The surface covered by this nanobody lay on 2-phospho-L-lactate guanylyltransferase, a bacterial enzyme, in a patch of short strands and neighboring loops. The sequence used may represent just one domain of the protein.

Target sequence: MQATSFTYDPGTRSGSVLLDDGTPVDFDAPAFDAGGLRLLRPGQRVRIETEGEGASLRITLVTLQTL

Starting nanobody: QVQLVESGGGLVQAGGSLRLSCAASGNSFSIIYGGWYRQTPGSQRELVATIWLGGLPYAGNTNYVDSVKGRFTISGDNAKNTVYLQMSSLKPEDTAVYYCNLYLQDYSTGYVYKYWGQGTQVTVSS

Predicted structure:
Amino acid sequence: MQATSFTYDPGTRSGSVLLDDGTPVDFDAPAFDAGGLRLLRPGQRVRIETEGEGASLRITLVTLQTL
Amino acid sequence: QVQLVESGGGLVQAGGSLRLSCAASGNSFSIIYGGWYRQTPGSQRELVATIWLGGLPYAGNTNYVDSVKGRFTISGDNAKNTVYLQMSSLKPEDTAVYYCNLYLQDYSTGYVYKYWGQGTQVTVSS
């Protein structure tokens, strides 16, 4: 699914993205590292992979949106 | 360094009202997104309400958990660096520790940082 980069801490390699409804969802270092990015800047369009739903929604991968 | 100061909690009778405030100290940022969460002992922290204060296209959007719709109102005032939760028609099941969560955009860098408050107790007696 698609989202927008919101926060990113390079010290922890973790942050959050905005879903298209404006909901922020956290990602951890394993999810960031799985996407192969060196850093993430605010406002970048990203592709995320997720598990679970609702309150249990968890991001497993964050990478740049590419065609 | 940013600190969040929560206030407005306390003991209130069922049917009563409280207004929670969450003020961010400092002067080099704006609040772009904020929220209130609540937690009872032994449970996970539950989202209560969120508000988008800055950044098109989201500005002005609010969201509420179903159990508080029509009773609680979230608002914000960037001139005071504060987000509010107006709670009305309070029920005993609203008893919890309420935490604010603010996303602040630093003016100088443009980066966004997330902060949590330390919590304020709300107790609703029957």

All structures and changes in binding described here were computational predictions, unconfirmed by measurement. Residues are numbered sequentially along each chain, without an antibody numbering scheme. The starting nanobody, which had no reliably modeled position on the target, served as the current lead until a variant surpassed it.

In the first round, with Y103W in CDR3, predicted binding suffered. The edit exchanged a phenol for a bulkier indole, but neither version settled into a dependable pose, so no contact could explain the decline.

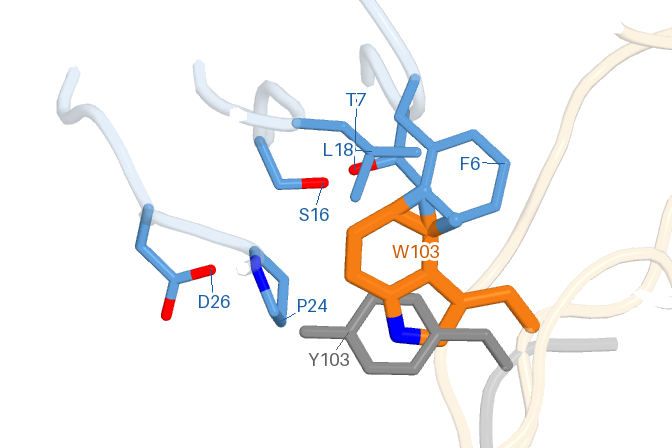
Y103W near target Phe6, Thr7 and Pro24, with the old side chain in gray, the new one in orange and target residues in blue. Dashes in these pictures mark polar contacts in a single prediction; only those that persist from model to model count as bonds in the text.

The modeled interface for Y33H + Y58R, in CDR1 and CDR2, was likely worse than that of the current lead. Two tyrosines gave way to more polar side chains. Placement remained uncertain, and the effects of the two edits could not be separated.

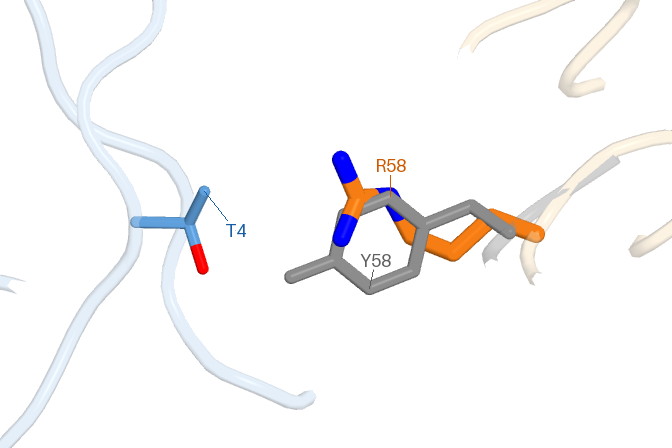
Y58R near target Thr4, with the old binder laid onto the new pose.

Introducing Y103L + K114R in CDR3 brought a decline in predicted binding. One edit removed an aromatic ring, while the other kept a positive charge in a broader group. Again there was no trustworthy complex from which to read a cause.

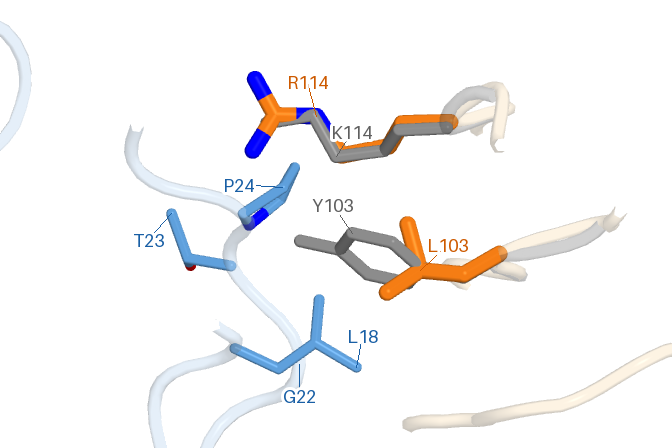
Y103L + K114R near target Leu18, Gly22 and Pro24, with the old binder laid onto the new pose.

When Y111D was modeled, the complex was destabilized. A short acid replaced a large CDR3 ring without helping the nanobody find a definite position, and the starting sequence remained the current lead.

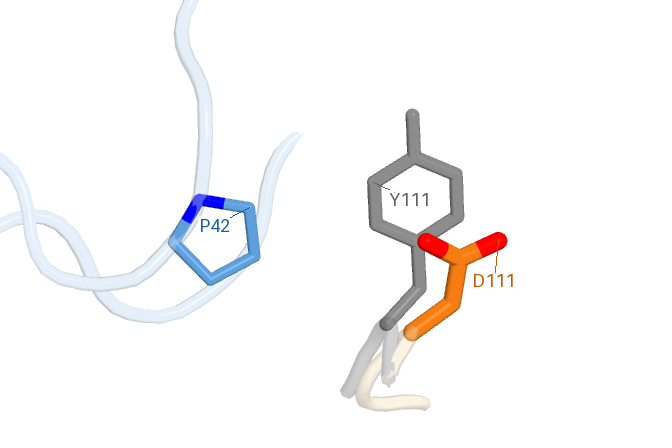
Y111D beside target Pro42.

Round 5 paired Y58F in CDR2 with V112N in CDR3, and the variant outperformed the current lead in predicted binding. A credible pose now emerged. Binder Phe58 rested against target Asp21 and Gly22. Binder Asn112 hydrogen-bonded to the backbone of target Phe6, lay against Thr7 and Pro42, and made a backbone-to-backbone hydrogen bond with Tyr8.

An asparagine amide can satisfy exposed backbone groups on a strand, which valine's side chain cannot, and this may have helped fix CDR3 in place. The gain nevertheless belonged to the pair, and both edits were carried forward.

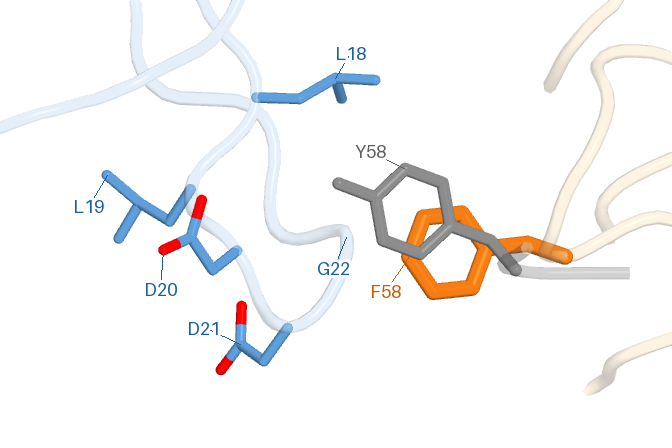
Y58F beside target Leu18, Asp21 and Gly22.

With Y103H, predicted binding suffered badly. Binder Tyr103 had lain across target Phe6, Thr7 and Pro24, whereas the histidine variant could not be placed with confidence. A smaller, more polar ring probably covered this largely nonpolar patch poorly. Tryptophan had also fared worse earlier, suggesting that fit mattered more than size alone.

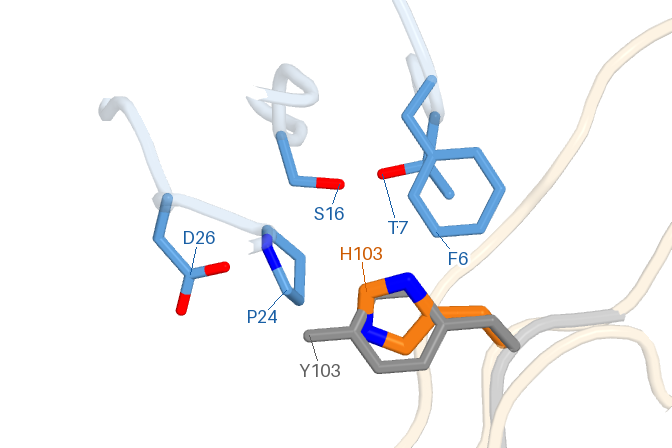
Y103H among target Phe6, Thr7 and Pro24.

The predicted interface for N112L was far worse than that of the current lead. Leucine is close to asparagine in size, but its side chain cannot hydrogen-bond to the backbone of target Phe6. The defined pose disappeared, suggesting that filling the space beside Thr7 and Pro42 was not enough.

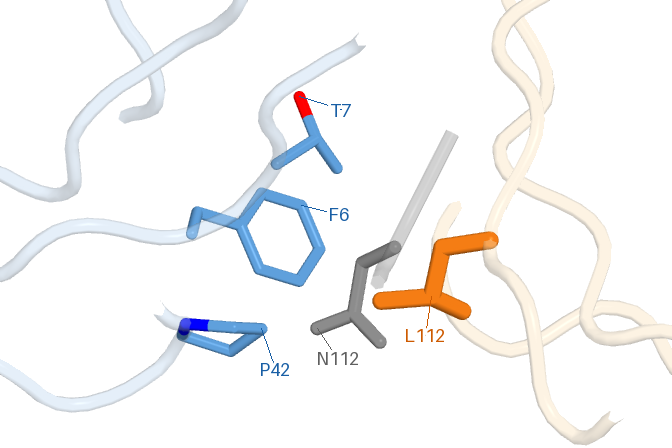
N112L next to target Phe6, Thr7 and Pro42.

Introducing Y111V + Y113Q in CDR3 lowered predicted binding. Binder Tyr111 had leaned on target Tyr8, Pro10 and Arg41, and binder Tyr113 on target Asp9. Without these two rings, no dependable pose remained. Lost packing on either side of binder Asn112 was a plausible cause, though neither edit could be singled out.

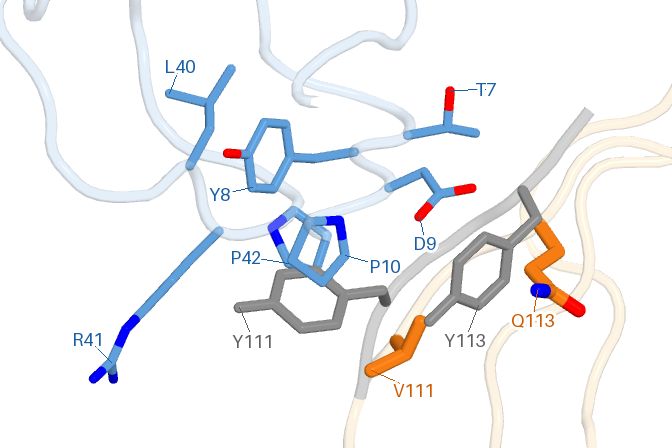
Y111V + Y113Q near target Tyr8, Asp9, Pro10 and Arg41.

When Y113H was modeled, the stability of the complex was essentially unaffected. The binder's tyrosine had sat against target Asp9, while histidine only grazed Thr7, Tyr8 and Asp9. This position apparently tolerated a smaller ring with lighter contact, but the edit was not kept.

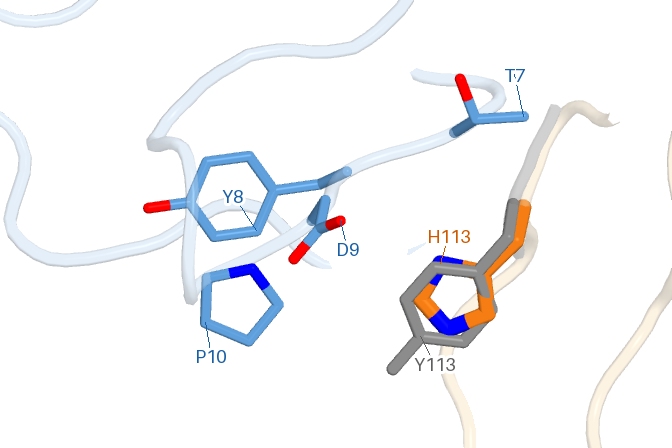
Y113H alongside target Thr7, Tyr8 and Asp9.

The F58Y + N112I variant underperformed the current lead in predicted binding. It restored the hydroxyl on the CDR2 ring that had met target Asp21 and Gly22, and removed the CDR3 amide that had reached the backbone of target Phe6. The pose became uncertain. Losing the amide could have sufficed, so the round said little about position 58 alone.

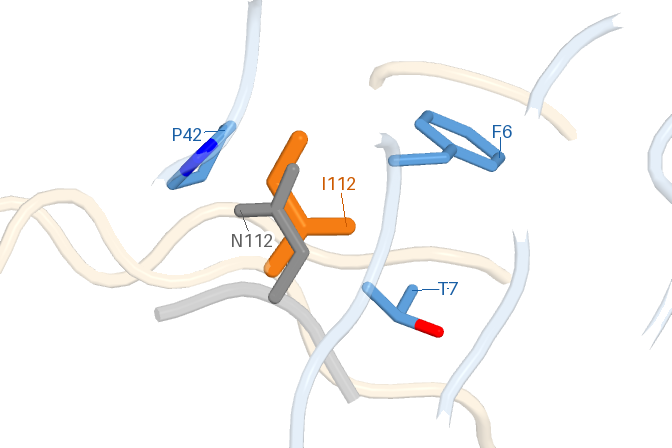
N112I next to target Phe6, Thr7 and Pro42.

As for N112T, predicted binding suffered sharply, and the nanobody again lacked a reliable placement. Threonine can form hydrogen bonds, but it is shorter than asparagine and branches close to the main chain. The bond to target Phe6 therefore seemed to need a particular reach and geometry as well as polarity.

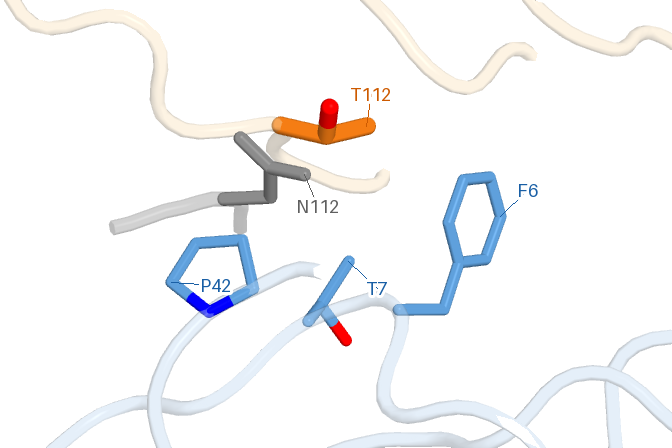
N112T beside target Phe6, Thr7 and Pro42.

The modeled interface for W52Y, in CDR2, was likely worse than that of the current lead. Binder Trp52 had spanned target Phe6, Leu18 and Gly22, and the tyrosine variant had no convincing pose. The broad indole probably suited two hydrophobic side chains and the open space over a glycine better than a single ring could.

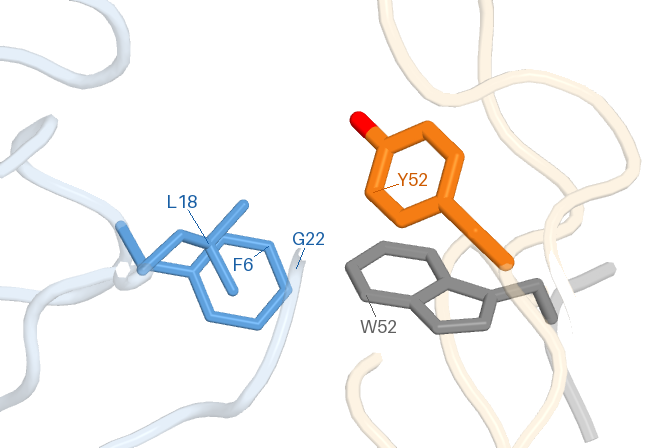
W52Y facing target Phe6, Leu18 and Gly22.

Introducing Y33F in CDR1 brought a decline in predicted binding. Binder Tyr33 had touched target Phe6 and Pro24, and removing only its hydroxyl left the complex poorly defined. That hydroxyl had no identified hydrogen bond to the target, so the contacts did not explain the loss.

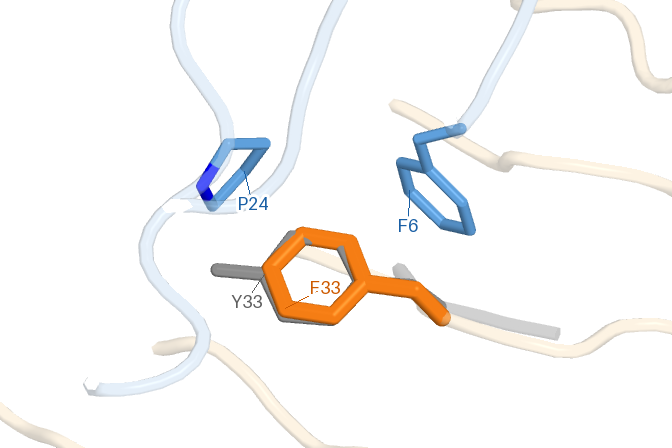
Y33F near target Phe6 and Pro24.

When N112Y was modeled, the complex was destabilized and its pose became unreliable. Tyrosine offered a hydroxyl, but at the far end of a large, rigid ring. It probably could not reproduce asparagine's close approach to the backbone of target Phe6 beside Thr7 and Pro42.

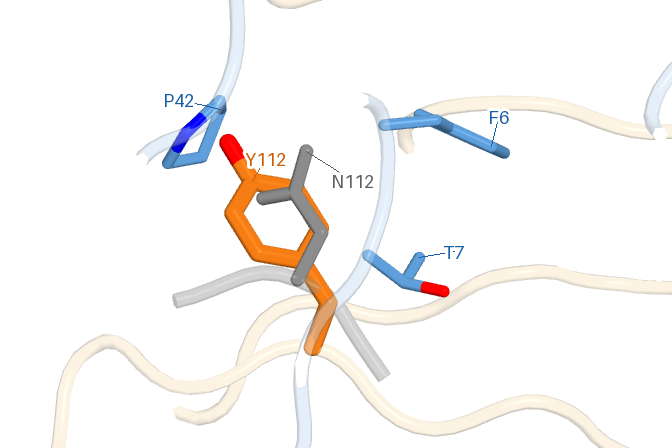
N112Y by target Phe6, Thr7 and Pro42.

The Y33M variant outperformed the current lead in predicted binding and replaced it. Binder Met33 kept the contact with target Pro24 but gave up tyrosine's contact with Phe6. Since phenylalanine had fared worse here, losing the hydroxyl was an unlikely explanation. A flexible side chain may have fitted the proline more comfortably, although the contacts alone did not account for the gain.

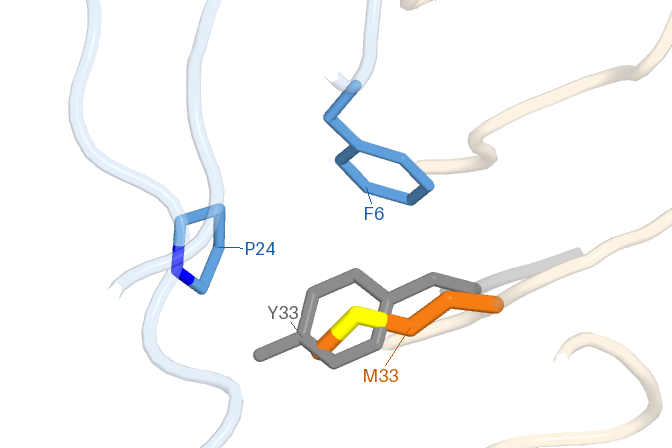
Y33M near target Phe6 and Pro24.

With Y111F, predicted binding improved, and the edit was carried forward. The binder's ring stayed against target Tyr8 and Pro10, while its contact with Arg41 dropped out in this model. An aromatic face suits tyrosine and proline partners, and the hydroxyl was apparently dispensable. That reading also fitted the poorer results with aspartate and, in a paired edit, valine.

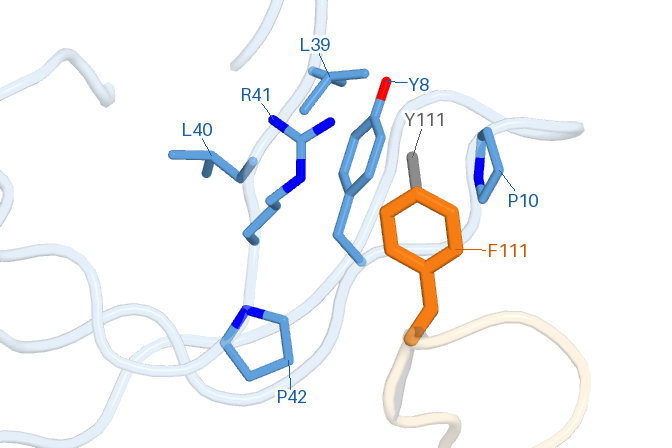
Y111F among target Tyr8, Pro10 and Arg41.

The predicted interface for N112V + K114T was far worse than that of the current lead. These CDR3 edits removed both the amide that bonded to target Phe6 and the charge with which binder Lys114 formed a salt bridge to target Asp26. No credible pose survived. Given the earlier losses at position 112, the cost of removing the salt bridge itself remained unknown.

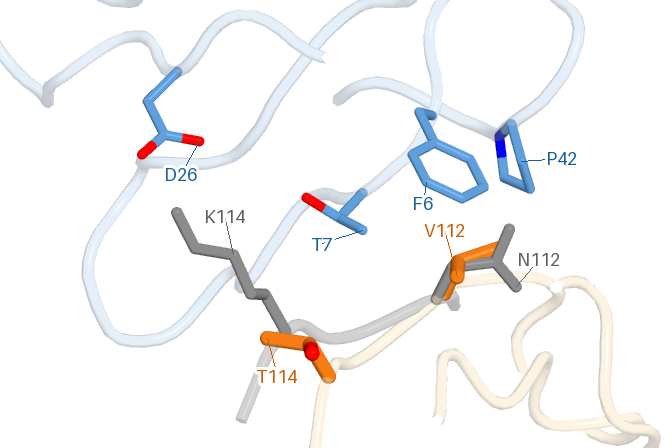
N112V + K114T near target Phe6, Thr7, Asp26 and Pro42.

Introducing L104I + Y113F in CDR3 brought an improvement in predicted binding, and both edits were kept. Binder position 104 made no consistent target contact as either leucine or isoleucine. Binder Phe113 retained the contact with target Asp9 and added Pro10, a good partner for a nonpolar ring. That packing may have helped, but so might an effect of Ile104 on loop shape.

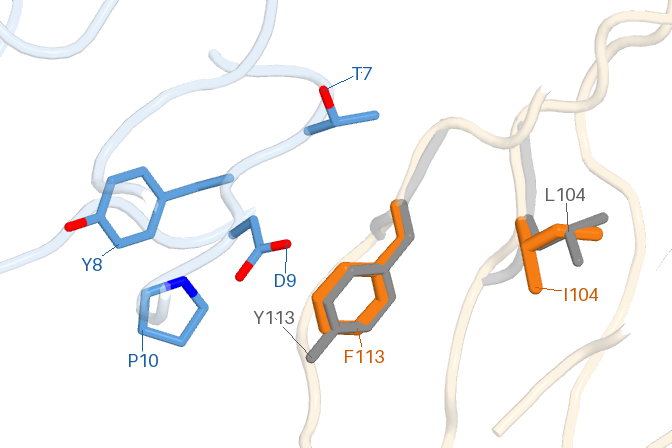
Y113F + L104I with target Thr7, Tyr8, Asp9 and Pro10.

The best design overall thus carried Y33M + Y58F + L104I + Y111F + V112N + Y113F. Its predicted binding was far better than that of the start, although confidence in the modeled interface was only moderate.

Final nanobody: QVQLVESGGGLVQAGGSLRLSCAASGNSFSIIMGGWYRQTPGSQRELVATIWLGGLPFAGNTNYVDSVKGRFTISGDNAKNTVYLQMSSLKPEDTAVYYCNLYIQDYSTGFNFKYWGQGTQVTVSS

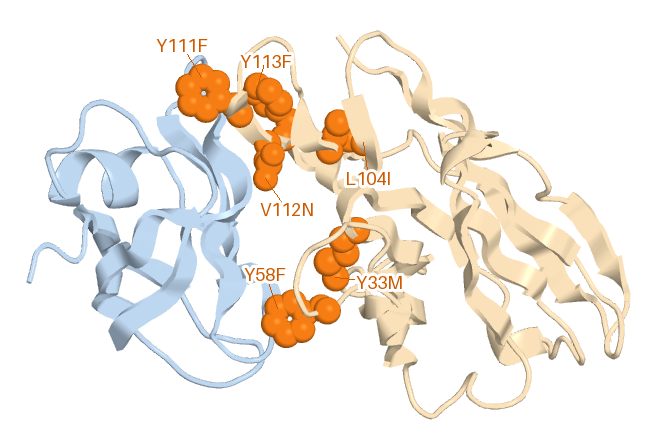
The whole final complex, with the target in pale blue, the binder in pale orange and side chains that differ from the start as orange spheres.

Above all, the predictions favored asparagine at binder position 112, hydrogen-bonded to the target backbone at Phe6 and Tyr8. They favored phenylalanines on either side: Phe111 against target Tyr8, Pro10 and, once more in the final model, Arg41, and Phe113 against Asp9 and Pro10. The position at 113 was more forgiving, accepting histidine with little change.

Over the nonpolar patch of target Phe6, Leu18 and Pro24, the models preferred a broad indole at binder position 52, tyrosine at 103 and flexible methionine at 33. Binder Phe58 covered target Asp21 and Gly22, and binder Lys114 supplied a positive charge for Asp26, though neither was tested alone. Two unedited binder residues completed the interface, Ile32 against target Phe6 and Thr109 through a backbone hydrogen bond with Arg41.

The predictions argued against replacing binder Asn112 with hydrophobic, aromatic or shorter polar side chains, shrinking Trp52, exchanging Tyr103, putting phenylalanine at 33, or giving up the ring at 111.